A methionine sits exposed in a loop just beyond a short helix of the target, an Enterobacteriaceae protein containing an Immunity MXAN-0049 domain. Facing it is our binder, a nanobody of 122 residues.

The target: MYYRVTETYDDDLYTDATVINMEDVMSFRVTIPQKLGNSFPLLHLKLDSDLRPNDYFKSGPFVIVSSKMKAILESFNAEYEFFDVVITSDKTTYPKGDYFFAHLLCAIDFINKKQSIYKPYDSNDAFIEKVEKLIINERTLHGSPVAMLKNCFENITIYQDKLVEKLIKESVLGIEYEKLTSEI

The starting nanobody: EVQLVESGGGVVQPGGSLRLSCAASGFTLGLFNMYWYRQAAGIERELIASIFSWGYTRYVDSVKGRFTISRDNSENTMYLQMNSLRAEDTGLYYCARGFPWPLEPDEEELYWGQGTLVTVSS

Structure prediction before any mutation:
């Protein structure tokens, strides 16, 4: 059983942060499930408020996770690279070790195209622009705890139910979960 | 089919303003990184403004503070508001669609509009 995960829309909990050293990271392919490697620089974020950042949020293309969430992801052997982040607000600094850029390395073609509703990007149906209704082929996942949809321009990331249960149990903040329909 | 149609170009005096539009069809504009380029006669195209899929904007120094890139996702249209126009702003203005990756545009991978002419002269 799998869930689609997205950043929370709750205005009271929403974390709004901007990358302030974008010029340092522009050349890296941060949306592609390939290792970025040790040359990836320290990512600097600035918060829009003085509220503590969520355990999970996005700043542009960068998925940011707290050290608590990182430990949970590692305990499931989720295929991530983690990179250091510094986050600042007007009053507070969150140094390296408090938060990480979590770069997902696992991409799987888990979509059931016959039962899903999606917009193809090209005439070959090789790439997907956007998915309106997602039905998944759970067999293709082979029990993977985390995967992103392969060959899709819309970022679609799914978590296994056991991982979701652990994240909820540990009160990890900032994630919305949508239970998915599977064909086995 | 994918199309980008620029409009809003014209003749304007120095210090004047123009608003360019880039109407997109065949794709969801807000999912892609979008760009404005300009080309003066006899010169290569110059990237002048970017709007990334998540809304972040960048400008080349020569237009910063004078030009504003924006979009309206409900109308699938991108805009360039050009204020305090100068003679050196004269040229053909193109909108372009990039992939969500890489963040720096590779001009060989861009999808280009036809361009709209801006002339700044007394």

Numbering runs sequentially along each chain, not by an antibody scheme. That methionine is target M26, which with M22 and E23 meets the binder's CDR2. CDR1 lies against target Y121 and E129, while CDR3 spans both patches and touches target R29 and F153. Every mutation is in the binder, and each mutant is compared with the incumbent, the best design so far. All structures and binding effects here are computed, and only experiments could confirm them.

Up, down, or flat: predicted binding after F27→L and P102→W? Up, and this mutant becomes the incumbent. In CDR1, residue 27 only grazes target K119 and E129 either way. In CDR3, tryptophan rests on target R29 as proline did, while binder P100 and W101 gain backbone hydrogen bonds to target T31. The loop may sit better, but neither mutation can be credited alone.

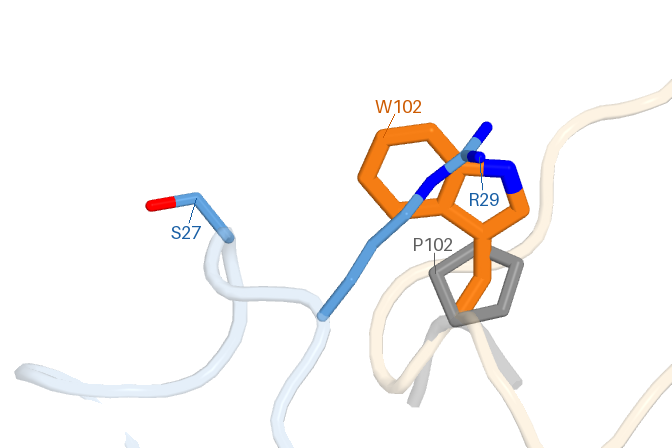
P102→W beside target S27 and R29, with the old side chain gray, the new one orange and target residues blue. Only one of the repeated predictions is pictured each time, with dashes for its possible hydrogen bonds; the description keeps to bonds found in a majority of the models.

What does W54→V, in CDR2, do to binding? It is predicted to impair it severely. Tryptophan lies against target M22, G60 and P61, whereas the valine mutant has no reliable pose. A small branched side chain probably cannot cover the surface that the broad ring does.

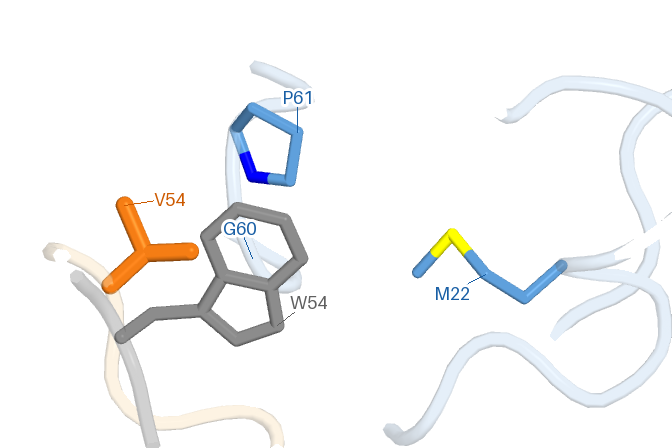
W54→V with target M22, G60 and P61.

Weaker or stronger: the binder with F52→L and W54→L? Much weaker, by prediction. In the incumbent these CDR2 rings cover target M26 and the M22, G60 and P61 patch respectively. With leucines, no convincing placement emerges, which suggests that being hydrophobic is not enough, though we cannot divide the blame.

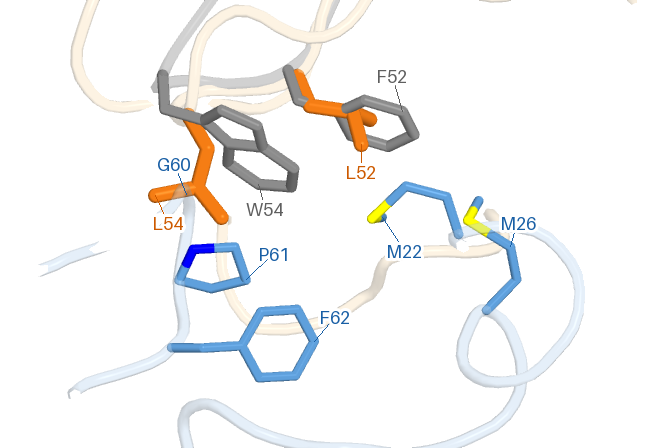
F52→L and W54→L, laid onto the earlier pose, with target M22, M26, G60, P61 and F62.

What would you expect W54→Y to do to binding, if anything? Weaken it, the prediction says. Tyrosine still reaches target M22, G60 and P61, so the partners alone do not explain the drop. Its single ring may cover them less fully.

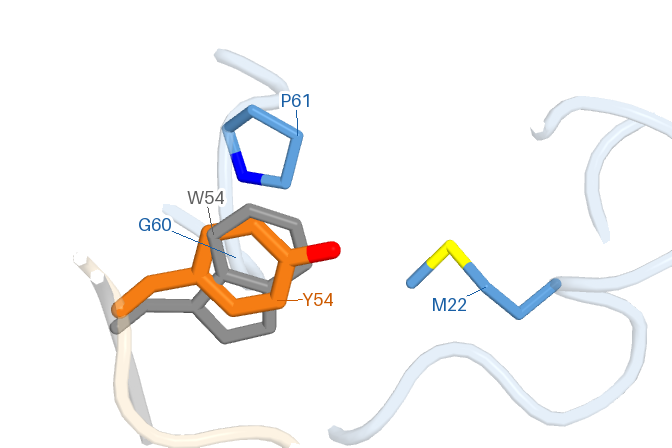
W54→Y against target M22, G60 and P61.

Is the R58→H mutant predicted to bind less well than the incumbent? No, comparable binding is predicted, and arginine stays. This CDR2 residue trades a salt bridge with target E23 for a hydrogen bond and packing, and still touches target M26. Elsewhere, binder L31 gains target K130, while binder F52 and W54 lose target M26 and M22 respectively. The salt bridge itself seems replaceable.

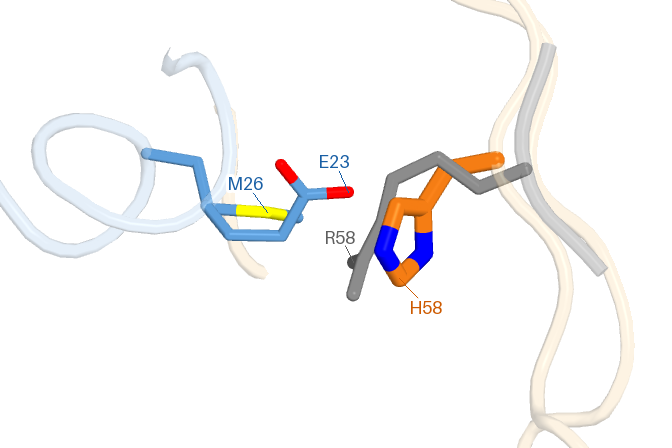
R58→H beside target E23 and M26.

How is the favorability of binding affected by G26→I with W54→L? It is computed to fall sharply, with no dependable pose. The CDR1 glycine only skims target K119 and E129, so the ring removed from target M22, G60 and P61 is the likelier cause, although isoleucine could add backbone strain.

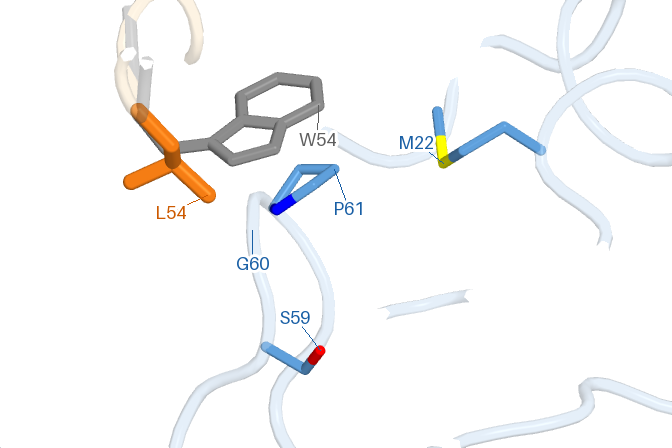
W54→L, laid onto the earlier pose, with target M22, S59, G60 and P61.

Does predicted binding go up, go down or stay flat after L103→E? Down. This CDR3 residue leaves target M26 to form a salt bridge with target R29. Binder W102 moves from that arginine to target M22, and both backbone bonds to target T31 disappear. Binder G26 and Y56 gain hydrogen bonds to target K119 and E23, but the new polar contacts apparently cannot repay the disturbed packing.

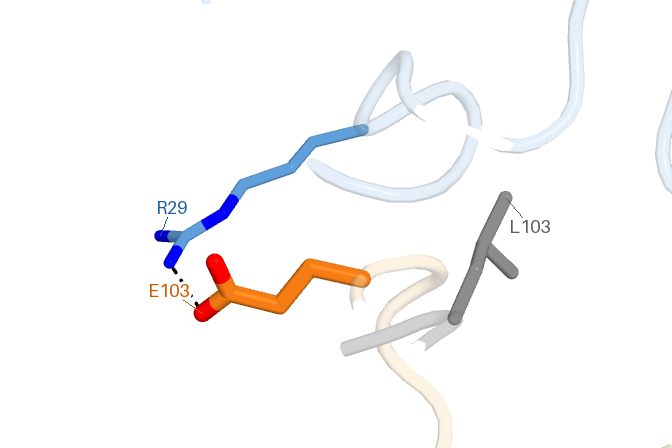
L103→E near target R29, with the old binder laid onto the new pose.

What does F99→L do to binding? It leaves modelled binding about unchanged, so phenylalanine is kept. The CDR3 ring touches target Y121 and F153, and leucine retains only F153. This position's contact with the tyrosine therefore seems to matter little.

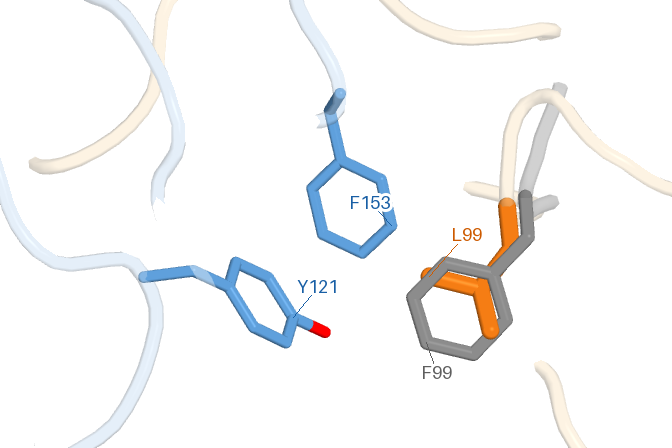
F99→L with target Y121 and F153.

Is the binder weaker or stronger with P100→L? Weaker, as computed. Proline rests on target F153 and its backbone bonds to target T31, whereas leucine scarcely reaches either. Proline's rigidity may hold CDR3 in a shape that suits this surface.

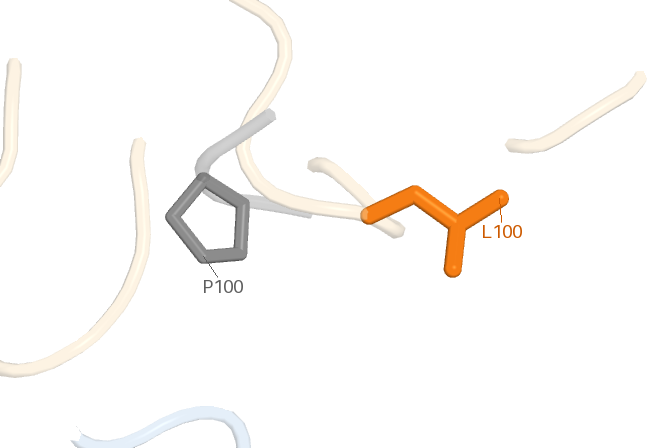
P100→L, with the old binder laid onto the new pose.

What would you expect from R97→K together with F99→I? Probably nothing: predicted binding is similar, and the incumbent stands. Lysine keeps arginine's hydrogen bond to target Y121, while isoleucine loses target F153 and only brushes Y121. Position 99 again looks tolerant, unless the two CDR3 mutations offset each other.

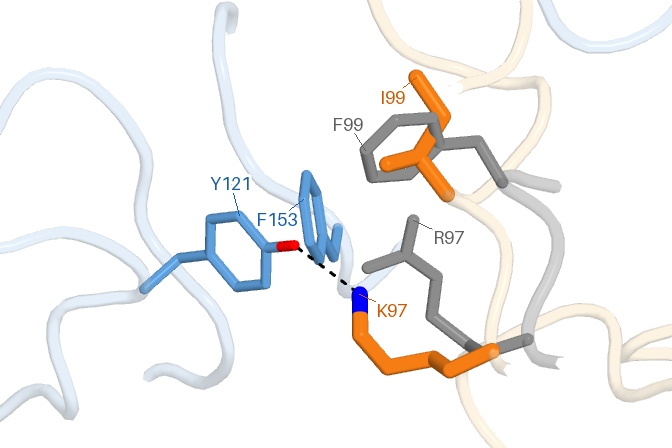
R97→K and F99→I beside target Y121 and F153.

Is poorer binding expected with L103→V and E104→L? Yes, weaker binding is predicted. Both original residues lean on target M26, and the glutamate also bonds to it backbone to backbone. Now the pose shifts, valine meets target F153, and leucine hardly reaches target I32. Binder Y56 picks up target E23 and M26, and binder R97 settles against target Y121, but binder P100 loses its bond to target T31. Drawing CDR3 away from M26 plausibly costs more than is gained.

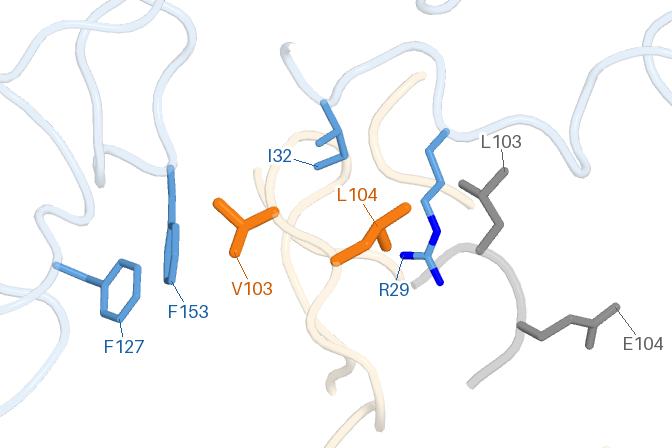
L103→V and E104→L with target R29, I32, F127 and F153, the old binder laid onto the new pose.

How does R97→Y affect the favorability of binding? It is predicted to go up, and we have a new incumbent. Tyrosine keeps the hydrogen bond to target Y121 and adds packing against it, as does binder L27. The backbone bonds from binder P100 and W101 to target T31 are lost, so enclosing that target ring appears to be worth more.

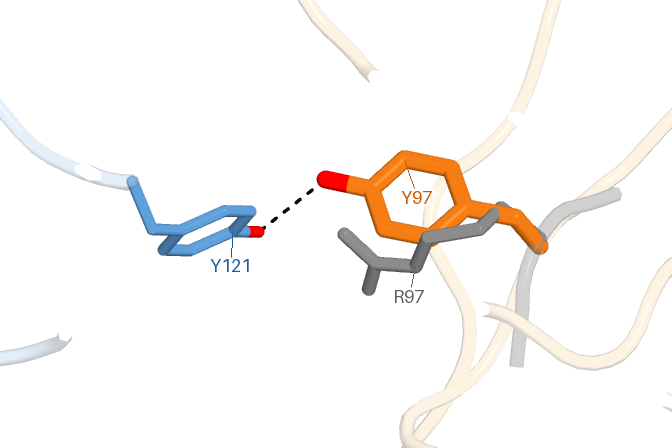
R97→Y beside target Y121.

Up, down, or flat: modelled binding after L31→N and R58→N? Down. Residue 31, in CDR1, gives up most of its contact with target E129. Residue 58 loses the salt bridge to target E23 and nearly lets go of target M26. Binder L27 and F52 also come off target Y121 and M26. Asparagine may be too polar or too short here, but the two effects cannot be separated.

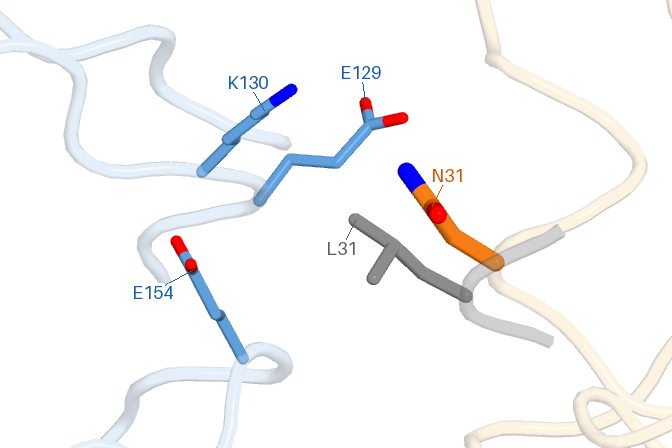
L31→N with target E129, K130 and E154.

What does F32→Y, in CDR1, do to binding? It makes little predicted difference and is not adopted. The ring still meets target Y121, E129 and F153 and adds a hydrogen bond to E129, while binder L27 loses target Y121. A new hydrogen bond often earns little, because its partners must first give up water.

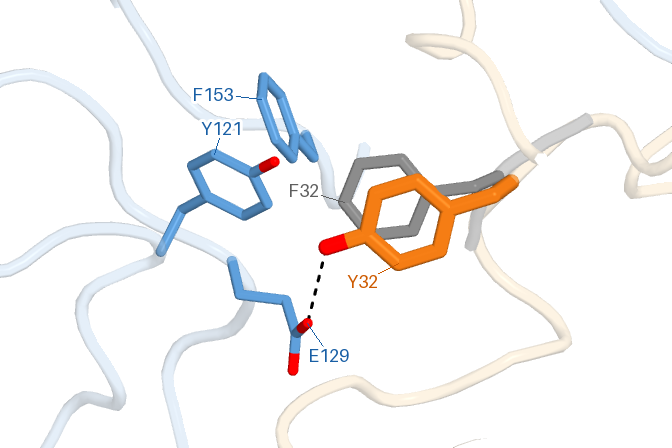
F32→Y among target Y121, E129 and F153.

Weaker or stronger: the binder with L103→F? Stronger, by prediction, and it takes over as incumbent. Where leucine touches only target M26, phenylalanine reaches M22, M26 and V30. Binder Y56 also gains a hydrogen bond to target E23 and contact with M26. The larger ring probably fills this nonpolar patch better, and flexible methionines accommodate aromatic faces well.

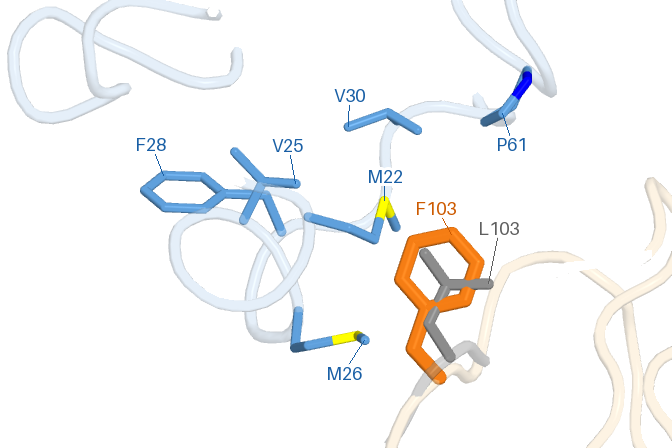
L103→F among target M22, V25, M26, F28, V30 and P61.

What would you expect W54→Y to do in this new setting? It is predicted to weaken binding greatly. Tyrosine holds on to target G60 and P61, but this time it loses M22. That may explain why the penalty is larger than before.

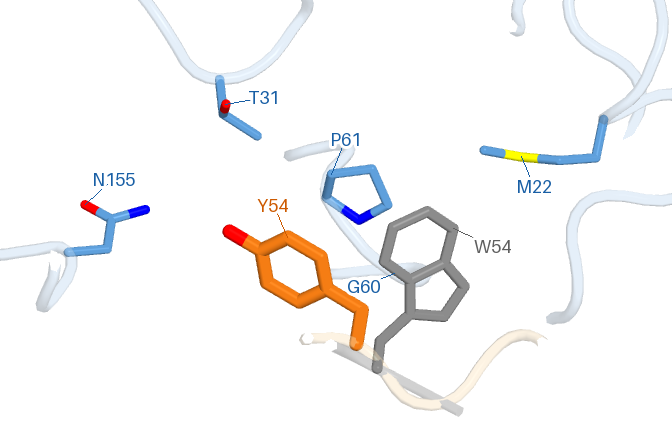
W54→Y with target M22, T31, G60, P61 and N155.

Is the Y97→R mutant expected to bind less well than the incumbent? Yes, far weaker binding is predicted. Arginine keeps the hydrogen bond to target Y121 but not the packing. Binder L27 also loses that tyrosine, and binder Y56 loses target E23 and M26. Binder P100 regains its backbone bond to target T31, apparently a poor exchange.

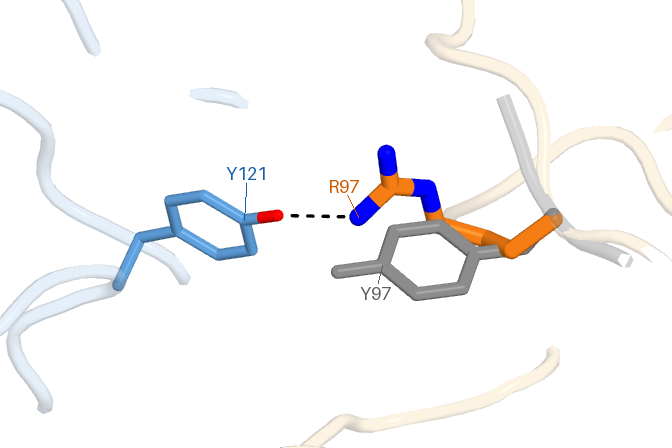
Y97→R next to target Y121.

The best design overall thus carries F27→L, R97→Y, P102→W and L103→F. Its interface is modelled with confidence, and it is predicted to bind far better than the starting nanobody.

Its sequence: EVQLVESGGGVVQPGGSLRLSCAASGLTLGLFNMYWYRQAAGIERELIASIFSWGYTRYVDSVKGRFTISRDNSENTMYLQMNSLRAEDTGLYYCAYGFPWWFEPDEEELYWGQGTLVTVSS

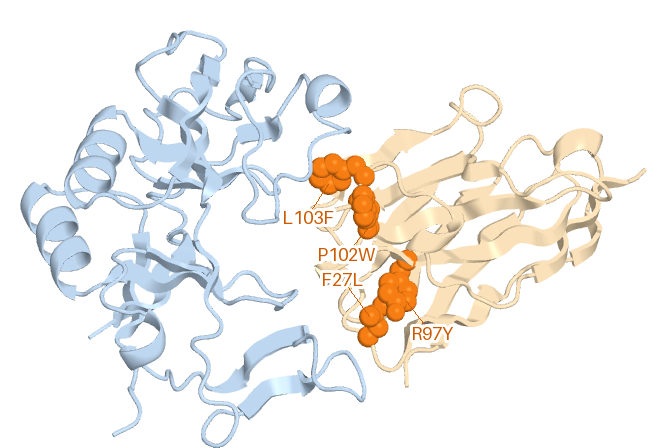
The whole final complex, with the target pale blue, the binder pale orange and side chains that differ from the start as orange spheres.

So what does this target want? The predictions favor aromatic rings at three binder positions: tryptophan at 54 over target M22, G60 and P61, phenylalanine at 103 against target M22, M26 and V30, and tyrosine at 97, both bonding to and resting on target Y121. In support, they favor proline at 100 and a residue at 58 that can bond to target E23, while binder L27 and W102 are supported only as a pair. Position 99 tolerates smaller hydrophobic side chains, and 32 accepts phenylalanine or tyrosine.

The same predictions argue against shrinking 54, placing an acid at 103, putting asparagine at both 31 and 58, or pulling CDR3 off target M26. On this surface, they favor keeping broad, close packing over trading it for another hydrogen bond or salt bridge.